# Side-chain changes in a minibinder against an SCP2 domain protein

The target was an SCP2 domain-containing protein from Cytophagales, and the sequence used may represent a single domain of it.

Target sequence: MTAKEFLETVPPKVNPEENKDLNTALHFDLEDEQYTITVKEGVAELSEGLVGESEVTLKASPDNFVKIASGEMNPMTAMMFGKLKVSNPGAMMKYAKLLGFM

The binder was a helical minibinder of 82 residues.

Starting sequence: SLLEVYERFLDIAQNIMNKLDEEQQLDFWDFLQEEFDEFYRDVKENAQGDEEKAIEVLERFKKEFFRRYEVLKRKMEARKLQ

Predicted complex (target, then binder):
């Protein structure tokens, strides 16, 4: 599964009725690939590129991102070895839980 | 070996995370990244691929990590007692 394919699964998992107050944007800076997930009143959308401003930016290689998101690689391990960098790690972990990934 | 030292340290950090409540876990994730960024830079600058030097850097890092964690722990506990 590619990073793009994984991220395409995320917006359908977000239930707008359960997340009406959720307004945020997440940037995924994956080397040669960039993506944005925008959530507006609980409605999530995926865009290519780093669109607008983000609350959280995740930096990793595409392959490492997929390993982390699939549970194959522990995010603490990834952070310690420089394979994962997040602008606001606590917020990212919160949104990963809310959005049903990682 | 270096891998064994890393693995033991990461097990301890995971055990801390597992005992924290949800709000404290967010603070601990932020703390971990700051600590690991400093460690990553220190290893790169001061070990430069030498395993024995990397172990020395890791042992110094572990001591300071737990000292700084005790400070964070006191702050988190103080917020609960408001």
């Amino acid at each position: 599964m590619t990073a793009k394919e994984f991220l395409e699964t995320v917006p359908p998992k977000v239930n707008p009725e359960e997340n009406k107050d959720l307004n945020t944007a997440l940037h995924f800076d994956l080397e040669d690939e960039q993506y944005t997930i925008t959530v507006k009143e609980g409605v999530a959308e995926l865009s290519e590129g780093l669109v607008g401003e983000s609350e959280v930016t995740l930096k990793a290689s595409p392959d490492n991102f997929v390993k982390i998101a699939s549970g194959e690689m522990n995010p603490m391990t990834a952070m310690m070895f420089g394979k994962l960098k997040v602008s606001n790690p606590g917020a990212m972990m919160k949104y990963a839980k809310l959005l049903g990934f990682m | 070996s270096l891998l064994e030292v890393y693995e033991r340290f990461l097990d301890i950090a995971q055990n801390i995370m597992n005992k924290l409540d949800e709000e404290q876990q967010l603070d601990f994730w932020d703390f971990l990244q700051e600590e690991f960024d400093e460690f990553y830079r220190d290893v790169k600058e001061n070990a430069q691929g030498d395993e024995e030097k990397a172990i020395e850097v890791l042992e110094r890092f572990k001591k300071e990590f737990f000292r700084r964690y005790e400070v964070l722990k006191r702050k988190m506990e103080a917020r609960k007692l408001q």

The site on the target was mostly helical and rich in methionine. Pro75, Met76, Thr77, Met79, Met80 and Phe81 formed a largely nonpolar patch, followed by a loop carrying Gly82 and Lys85. Beyond the loop lay a helical stretch with Pro89, Gly90, Met93, Lys94 and Lys97.

In the starting design, the binder's first helix met the nonpolar patch through Tyr6, Phe9, Leu10 and Met17. Its second helix ran across the site from Glu22, paired with target Lys97, to Tyr40, beside target Phe81. All structures and effects on binding came from a prediction model, and none was measured. Each variant was made from the best design so far, called the baseline, and compared with it.

## The middle of the second helix

The Asp30→Pro variant was evaluated, and it was predicted to be a far looser binder than the baseline. Binder Asp30 had made a hydrogen bond to the backbone of target Gly90, whereas the proline variant could not be placed on the target with confidence. Proline cannot make that side-chain bond, and it also lacks the amide hydrogen that holds a helical turn together. Either loss could have contributed, and Asp30 was retained.

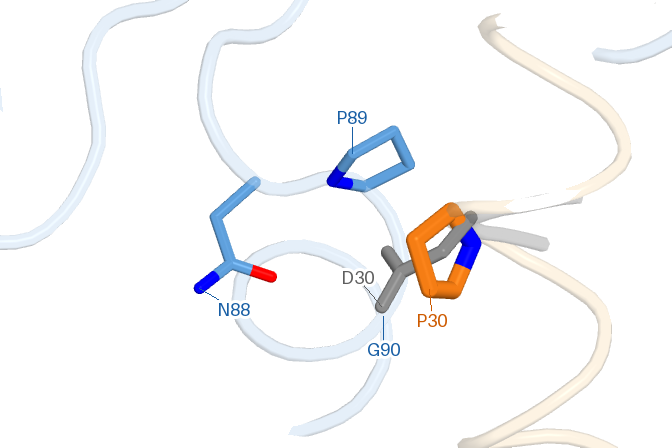
Binder Asp30→Pro is laid onto the earlier design's pose, with the old side chain in gray, the new one in orange and target Asn88, Pro89 and Gly90 in blue. These views use one predicted model apiece and draw its polar contacts as dashes; the text goes by what most predictions agree on, which may be fewer bonds.

Introducing Phe36→Val sharply lowered predicted binding. The binder's Phe36 ring had rested against target Met76, Met79 and Met80, in the middle of the nonpolar patch, and no reliable complex emerged without it. Valine is also hydrophobic, but it was probably too short to fill the space among these methionines.

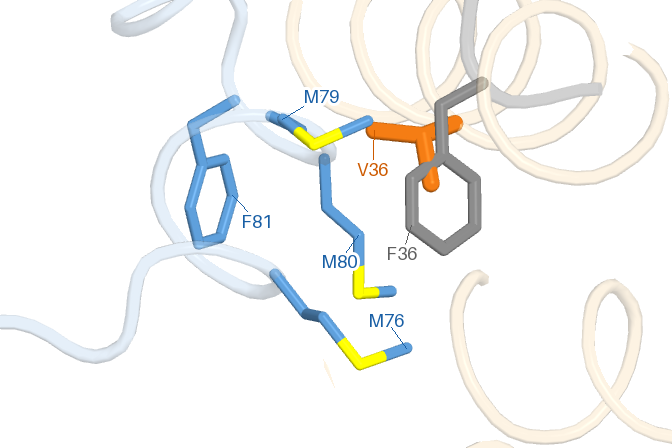
Binder Phe36→Val is shown with target Met76, Met79, Met80 and Phe81.

Against the target, the Phe36→Ile form performed far worse than the baseline in the prediction. The defined packing of Phe36 on the methionines again gave way to an uncertain placement. Isoleucine's extra carbon relative to valine brought no rescue, which suggested that a side chain branched near the backbone could not stand in for a broad, flat ring.

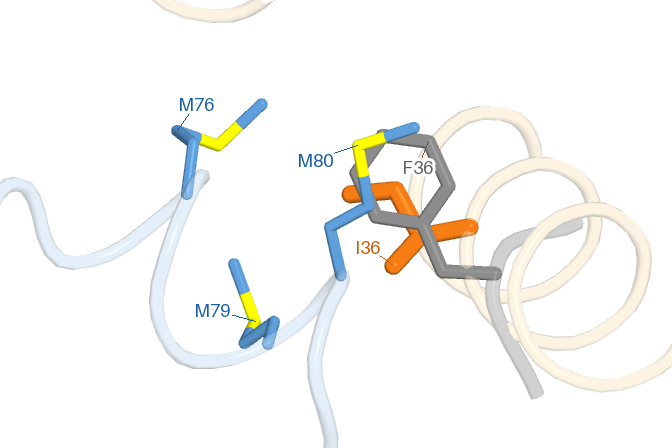
Binder Phe36→Ile is shown with target Met76, Met79 and Met80.

As for Gln33→Lys, the binder ended up with much weaker computed binding. Binder Gln33 had lain against target Met79, Lys85 and Pro89 and hydrogen-bonded to the backbone of Val86. The lysine variant yielded no trustworthy pose from which to read new contacts. One plausible cause was the arrival of a long, positively charged side chain next to the target's own Lys85.

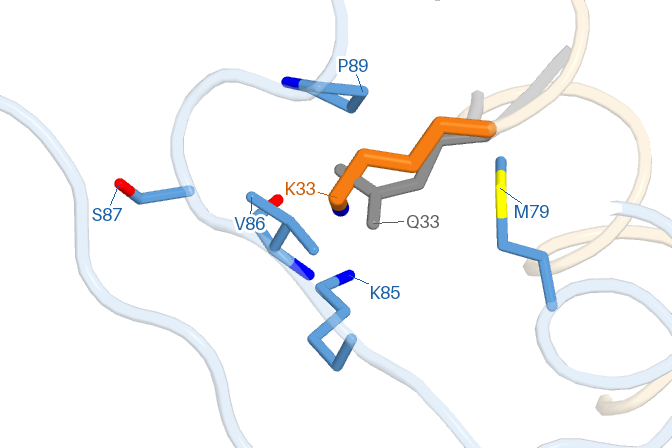
Binder Gln33→Lys is laid onto the earlier design's pose, beside target Met79, Lys85, Val86, Ser87 and Pro89.

Here Trp29→Ile was examined, and modelled binding was greatly diminished by it. Binder Trp29 had bridged both helical parts of the site, touching target Pro75, Met76 and Met79 on one side and Pro89 and Met93 on the other. With isoleucine, the binder's position became uncertain. The much smaller side chain presumably could not span the surface that the indole had covered.

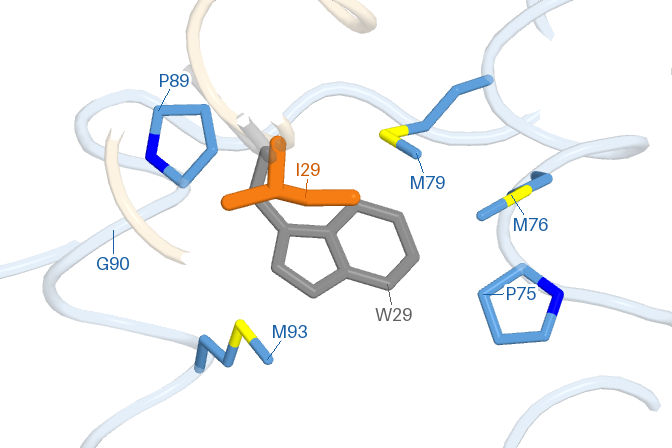
Binder Trp29→Ile is shown with target Pro75, Met76, Met79, Pro89, Gly90 and Met93.

## The second helix opposite target Met79 and Met80

When Phe39→Trp was evaluated, the resulting binder was predicted to be about as tight as the baseline. Binder Phe39 had touched only target Met80, while tryptophan reached Phe81 as well. The position evidently had room for a larger ring, but the added contact brought no clear benefit, and the change was not carried forward.

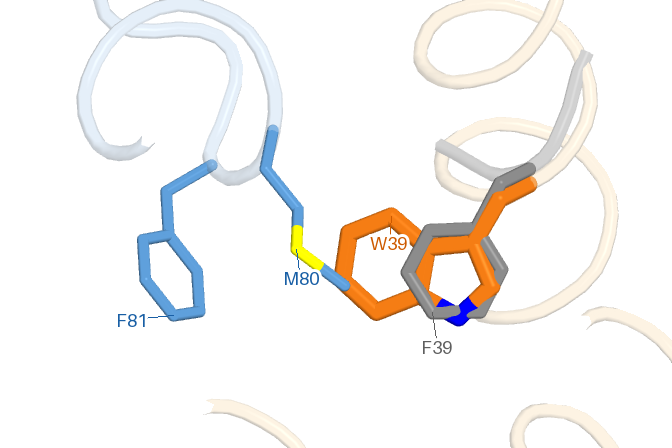
Binder Phe39→Trp is shown with target Met80 and Phe81.

Introducing Phe36→Met lowered expected binding by a wide margin. Where phenylalanine had sat against target Met76, Met79 and Met80, methionine left the binder without a dependable docking arrangement. Methionine is unbranched and comfortable in a helix, so branching alone could not account for the results at position 36. The simplest reading of all three replacements was that the target's flexible methionines needed a large, rigid ring to settle around.

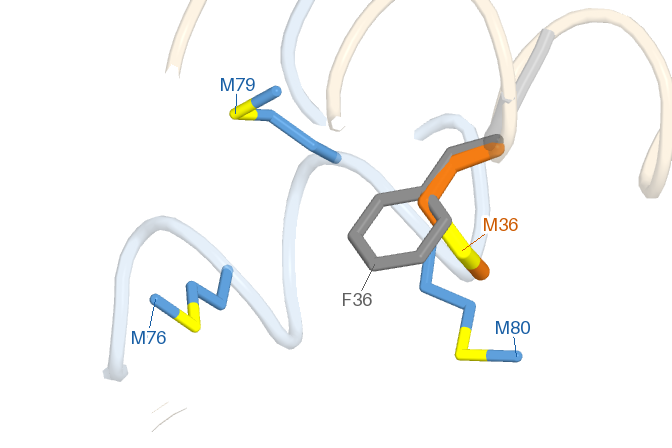
Binder Phe36→Met is laid onto the earlier design's pose, beside target Met76, Met79 and Met80.

Against the target, the Phe39→Tyr form was predicted to perform far better than the baseline. Binder Tyr39 leaned on target Met80 just as phenylalanine had, so the contacts did not explain the gain. The added hydroxyl may have suited a partly exposed position, but no hydrogen bond from it to the target was seen. This variant became the baseline.

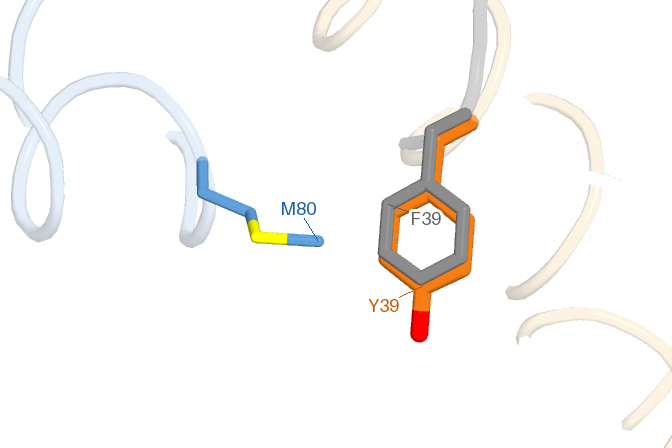
Binder Phe39→Tyr is shown with target Met80.

As for Gln33→Gly, the binder ended up binding far better in the model. In the baseline, Gln33 had contacted target Met79, Lys85, Val86 and Pro89, with a hydrogen bond to the Val86 backbone. Glycine only grazed Met79 and Pro89. It gave up that bond and usually destabilizes a helix, so the gain was not obvious from the contacts. Removing the side chain may have let the helix sit more easily against the target loop, a reading that also fitted the poor result with lysine. Gly33 was carried forward with Tyr39.

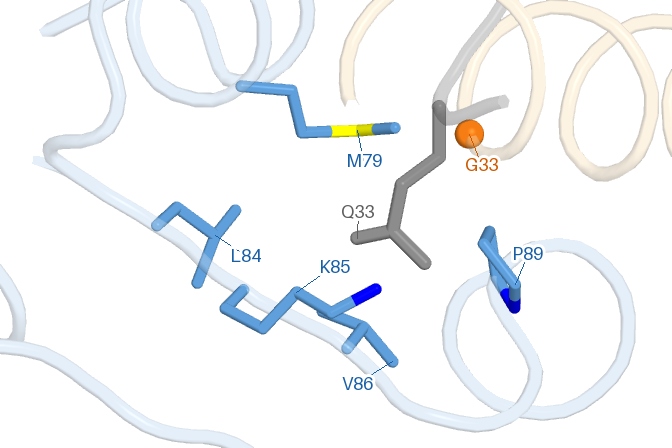
Binder Gln33→Gly is shown with target Met79, Leu84, Lys85, Val86 and Pro89.

## The third helix near target Met80

Here Leu58→Met was examined, and predicted binding was essentially unaffected. Binder Leu58 had only brushed target Met80. The longer methionine packed against it, but binder Phe61 lost its own contact with the same residue. One nonpolar contact appeared to have been traded for another, and the baseline kept Leu58.

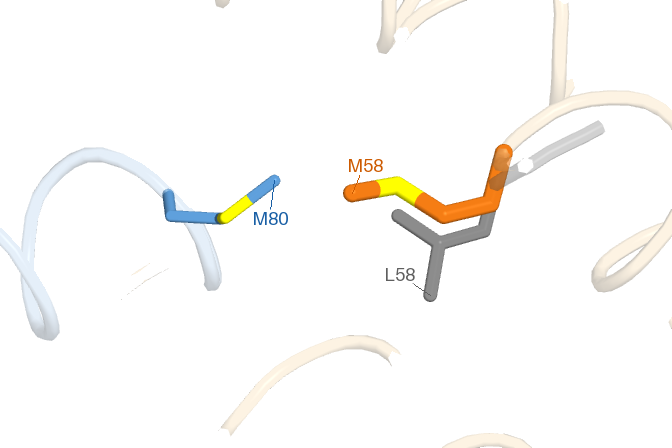
Binder Leu58→Met is shown with target Met80.

The Phe61→His variant was evaluated, and it was computed to be a far looser binder than the baseline. Phe61 had reached target Met80, whereas histidine made no consistent contact with the target. Binder Ala13 and Met17, on the first helix, also lost their contacts with target Met76. Since the Leu58→Met variant had shed the Phe61 contact without penalty, that loss alone was an unlikely cause. The smaller, more polar ring may instead have disturbed the packing among the binder's own helices.

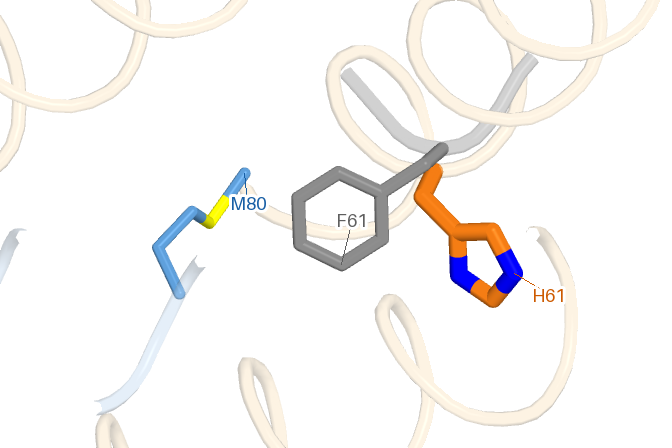
Binder Phe61→His is shown with target Met80.

## Around the methionine patch

Introducing Leu32→Ala lowered modelled binding. Leu32, on the binder's second helix, had rested on target Met76, and alanine kept no lasting contact. The first helix's contacts shifted too: binder Tyr6 gained packing and hydrogen bonds with target Thr77, while binder Leu10 lost Thr77 and Met80, and binder Ala13 lost Met76. The new polar contacts apparently did not repay the loss of nonpolar cover over the methionines.

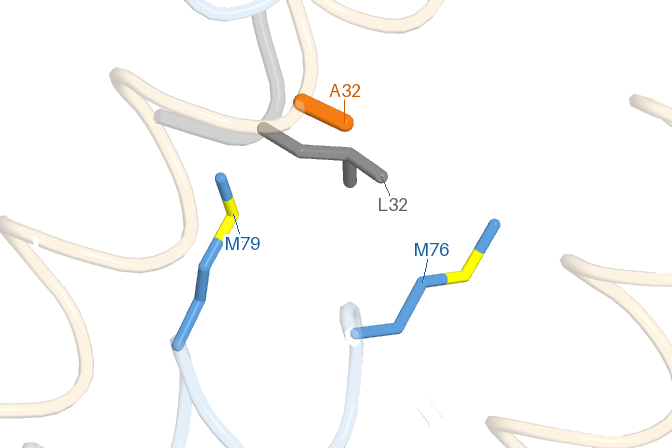
Binder Leu32→Ala is shown with target Met76 and Met79.

Against the target, the Tyr40→Val form performed far worse than the baseline in the calculation. Tyr40, further along the binder's second helix, had lain over target Phe81 and Gly82, where the helix gave way to the loop. The valine variant produced no convincing bound arrangement. Its short, branched side chain probably could not reach this edge of the site.

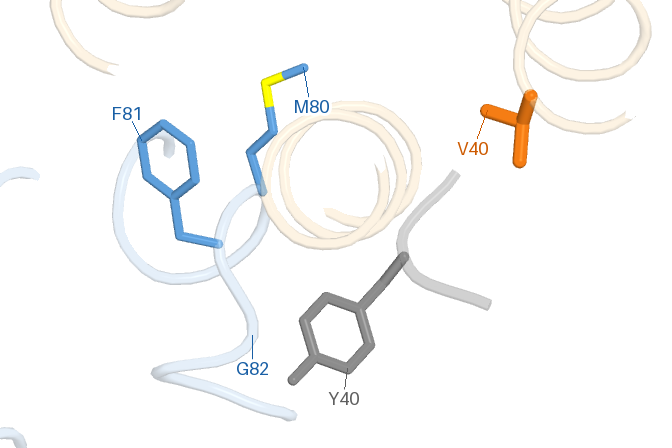
Binder Tyr40→Val is laid onto the earlier design's pose, beside target Met80, Phe81 and Gly82.

As for Met17→Tyr, the binder was expected to bind about as well as before. Both side chains reached target Met76 from the binder's first helix, although the contact between binder Ala13 and Met76 disappeared with tyrosine. Position 17 seemed able to offer nonpolar surface as either a chain or a ring. The baseline kept Met17.

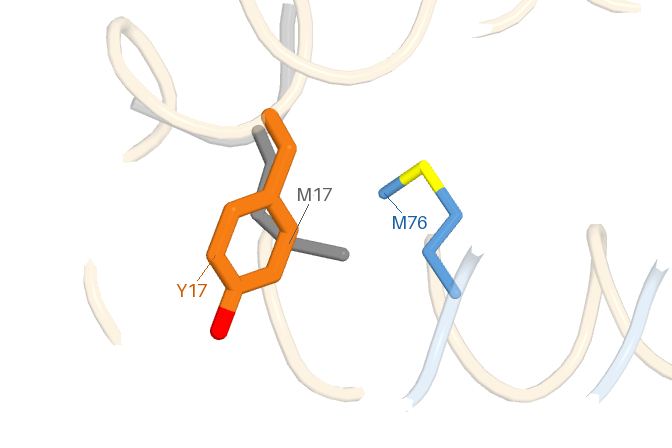
Binder Met17→Tyr is shown with target Met76.

Here Phe61→Tyr was examined, and computed binding was severely diminished by it. Phe61 had touched target Met80 from the binder's third helix, but with tyrosine the complex could not be modelled reliably. Together with the histidine result, this suggested that position 61 sat in surroundings intolerant of polar groups. The same added hydroxyl had helped at position 39, so its effect depended on where it was placed.

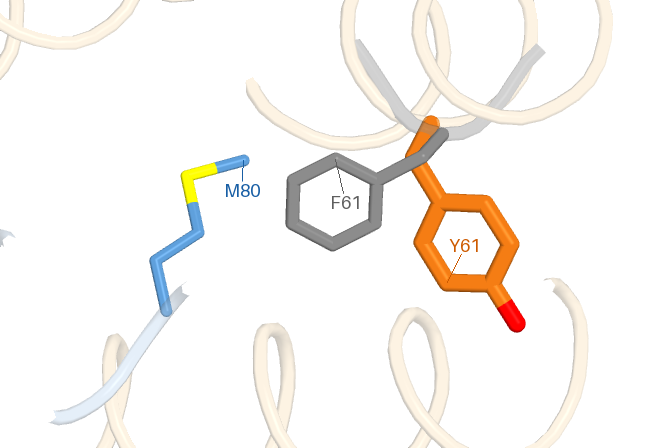
Binder Phe61→Tyr is laid onto the earlier design's pose, beside target Met80.

## Where the target helix meets the loop

When Tyr40→Arg was evaluated, the resulting binder was predicted to be tighter than the baseline. Binder Arg40 preserved tyrosine's contacts with target Phe81 and Gly82, added packing against Met80 and formed a hydrogen bond to the backbone of Met79. Arginine has a long aliphatic stem and a tip suited to the free carbonyls at the end of a helix, which may explain why it helped where the short valine did not. The gain came despite the nearby positive charge of target Lys85 and the loss of binder Phe61's contact with Met80. Arg40 joined the baseline.

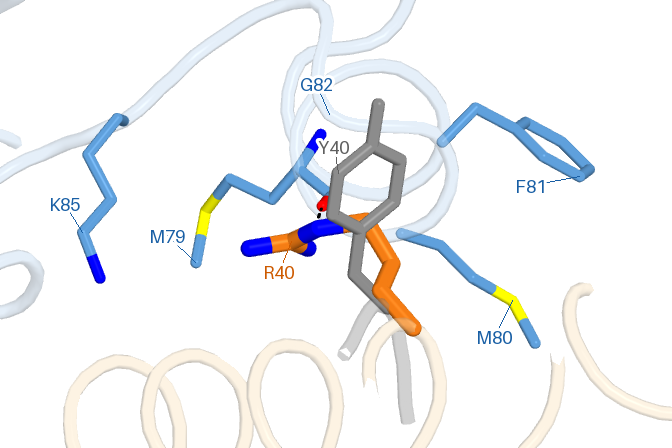
Binder Tyr40→Arg is shown with target Met79, Met80, Phe81, Gly82 and Lys85.

Introducing Tyr39→Leu left predicted binding roughly intact. Binder Tyr39 had packed against target Met80, which leucine scarcely reached. Meanwhile binder Gln14 gained a contact with target Met76, and binder Arg40 gained a hydrogen bond to the backbone of Met80. These may have offset the lost packing, so a ring at position 39 appeared dispensable with Gly33 and Arg40 present. With no clear gain from leucine, Tyr39 stayed.

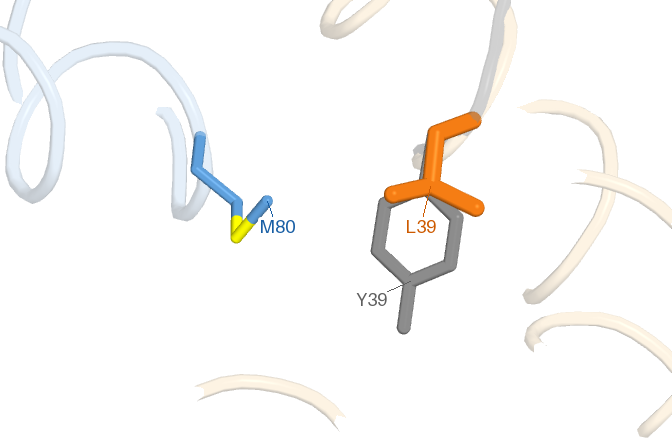
Binder Tyr39→Leu is shown with target Met80.

## The whole interface

The best design of the series was Gln33→Gly/Phe39→Tyr/Tyr40→Arg. It was predicted to bind far better than the starting design, and its interface was modelled with confidence.

Final sequence: SLLEVYERFLDIAQNIMNKLDEEQQLDFWDFLGEEFDEYRRDVKENAQGDEEKAIEVLERFKKEFFRRYEVLKRKMEARKLQ

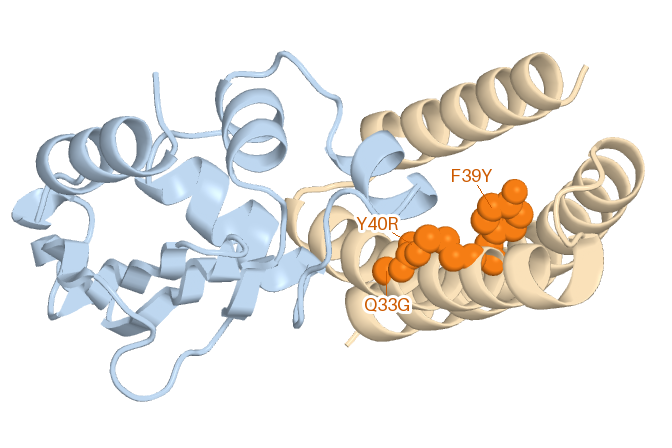
The whole final complex is shown with the target in pale blue, the binder in pale orange and the side chains that differ from the start as orange spheres.

The predictions favored a binder that covered target Met76, Met79 and Met80 with large nonpolar side chains. On the binder's second helix, that meant the broad ring of Trp29, the ring of Phe36, which no aliphatic replacement tried could match, and Leu32 against Met76. On the third helix they favored Phe61 over more polar rings, probably for its support of the fold. Around this center, binder Asp30 bonded to the backbone of target Gly90. Binder Glu22 and Asp37 formed salt bridges with target Lys97 and Lys85, although no variant tested those pairs.

Near the target loop, the predictions favored glycine at binder position 33 and, at position 40, a long side chain able both to pack and to donate a hydrogen bond to the target backbone. Tyrosine was preferred to phenylalanine at position 39, though leucine did about as well in the final setting, and positions 17 and 58 tolerated the replacements tried. The changes to avoid, by these predictions, were proline at 30, lysine at 33, polar rings at 61, and smaller aliphatic side chains at 29, 32, 36 or 40.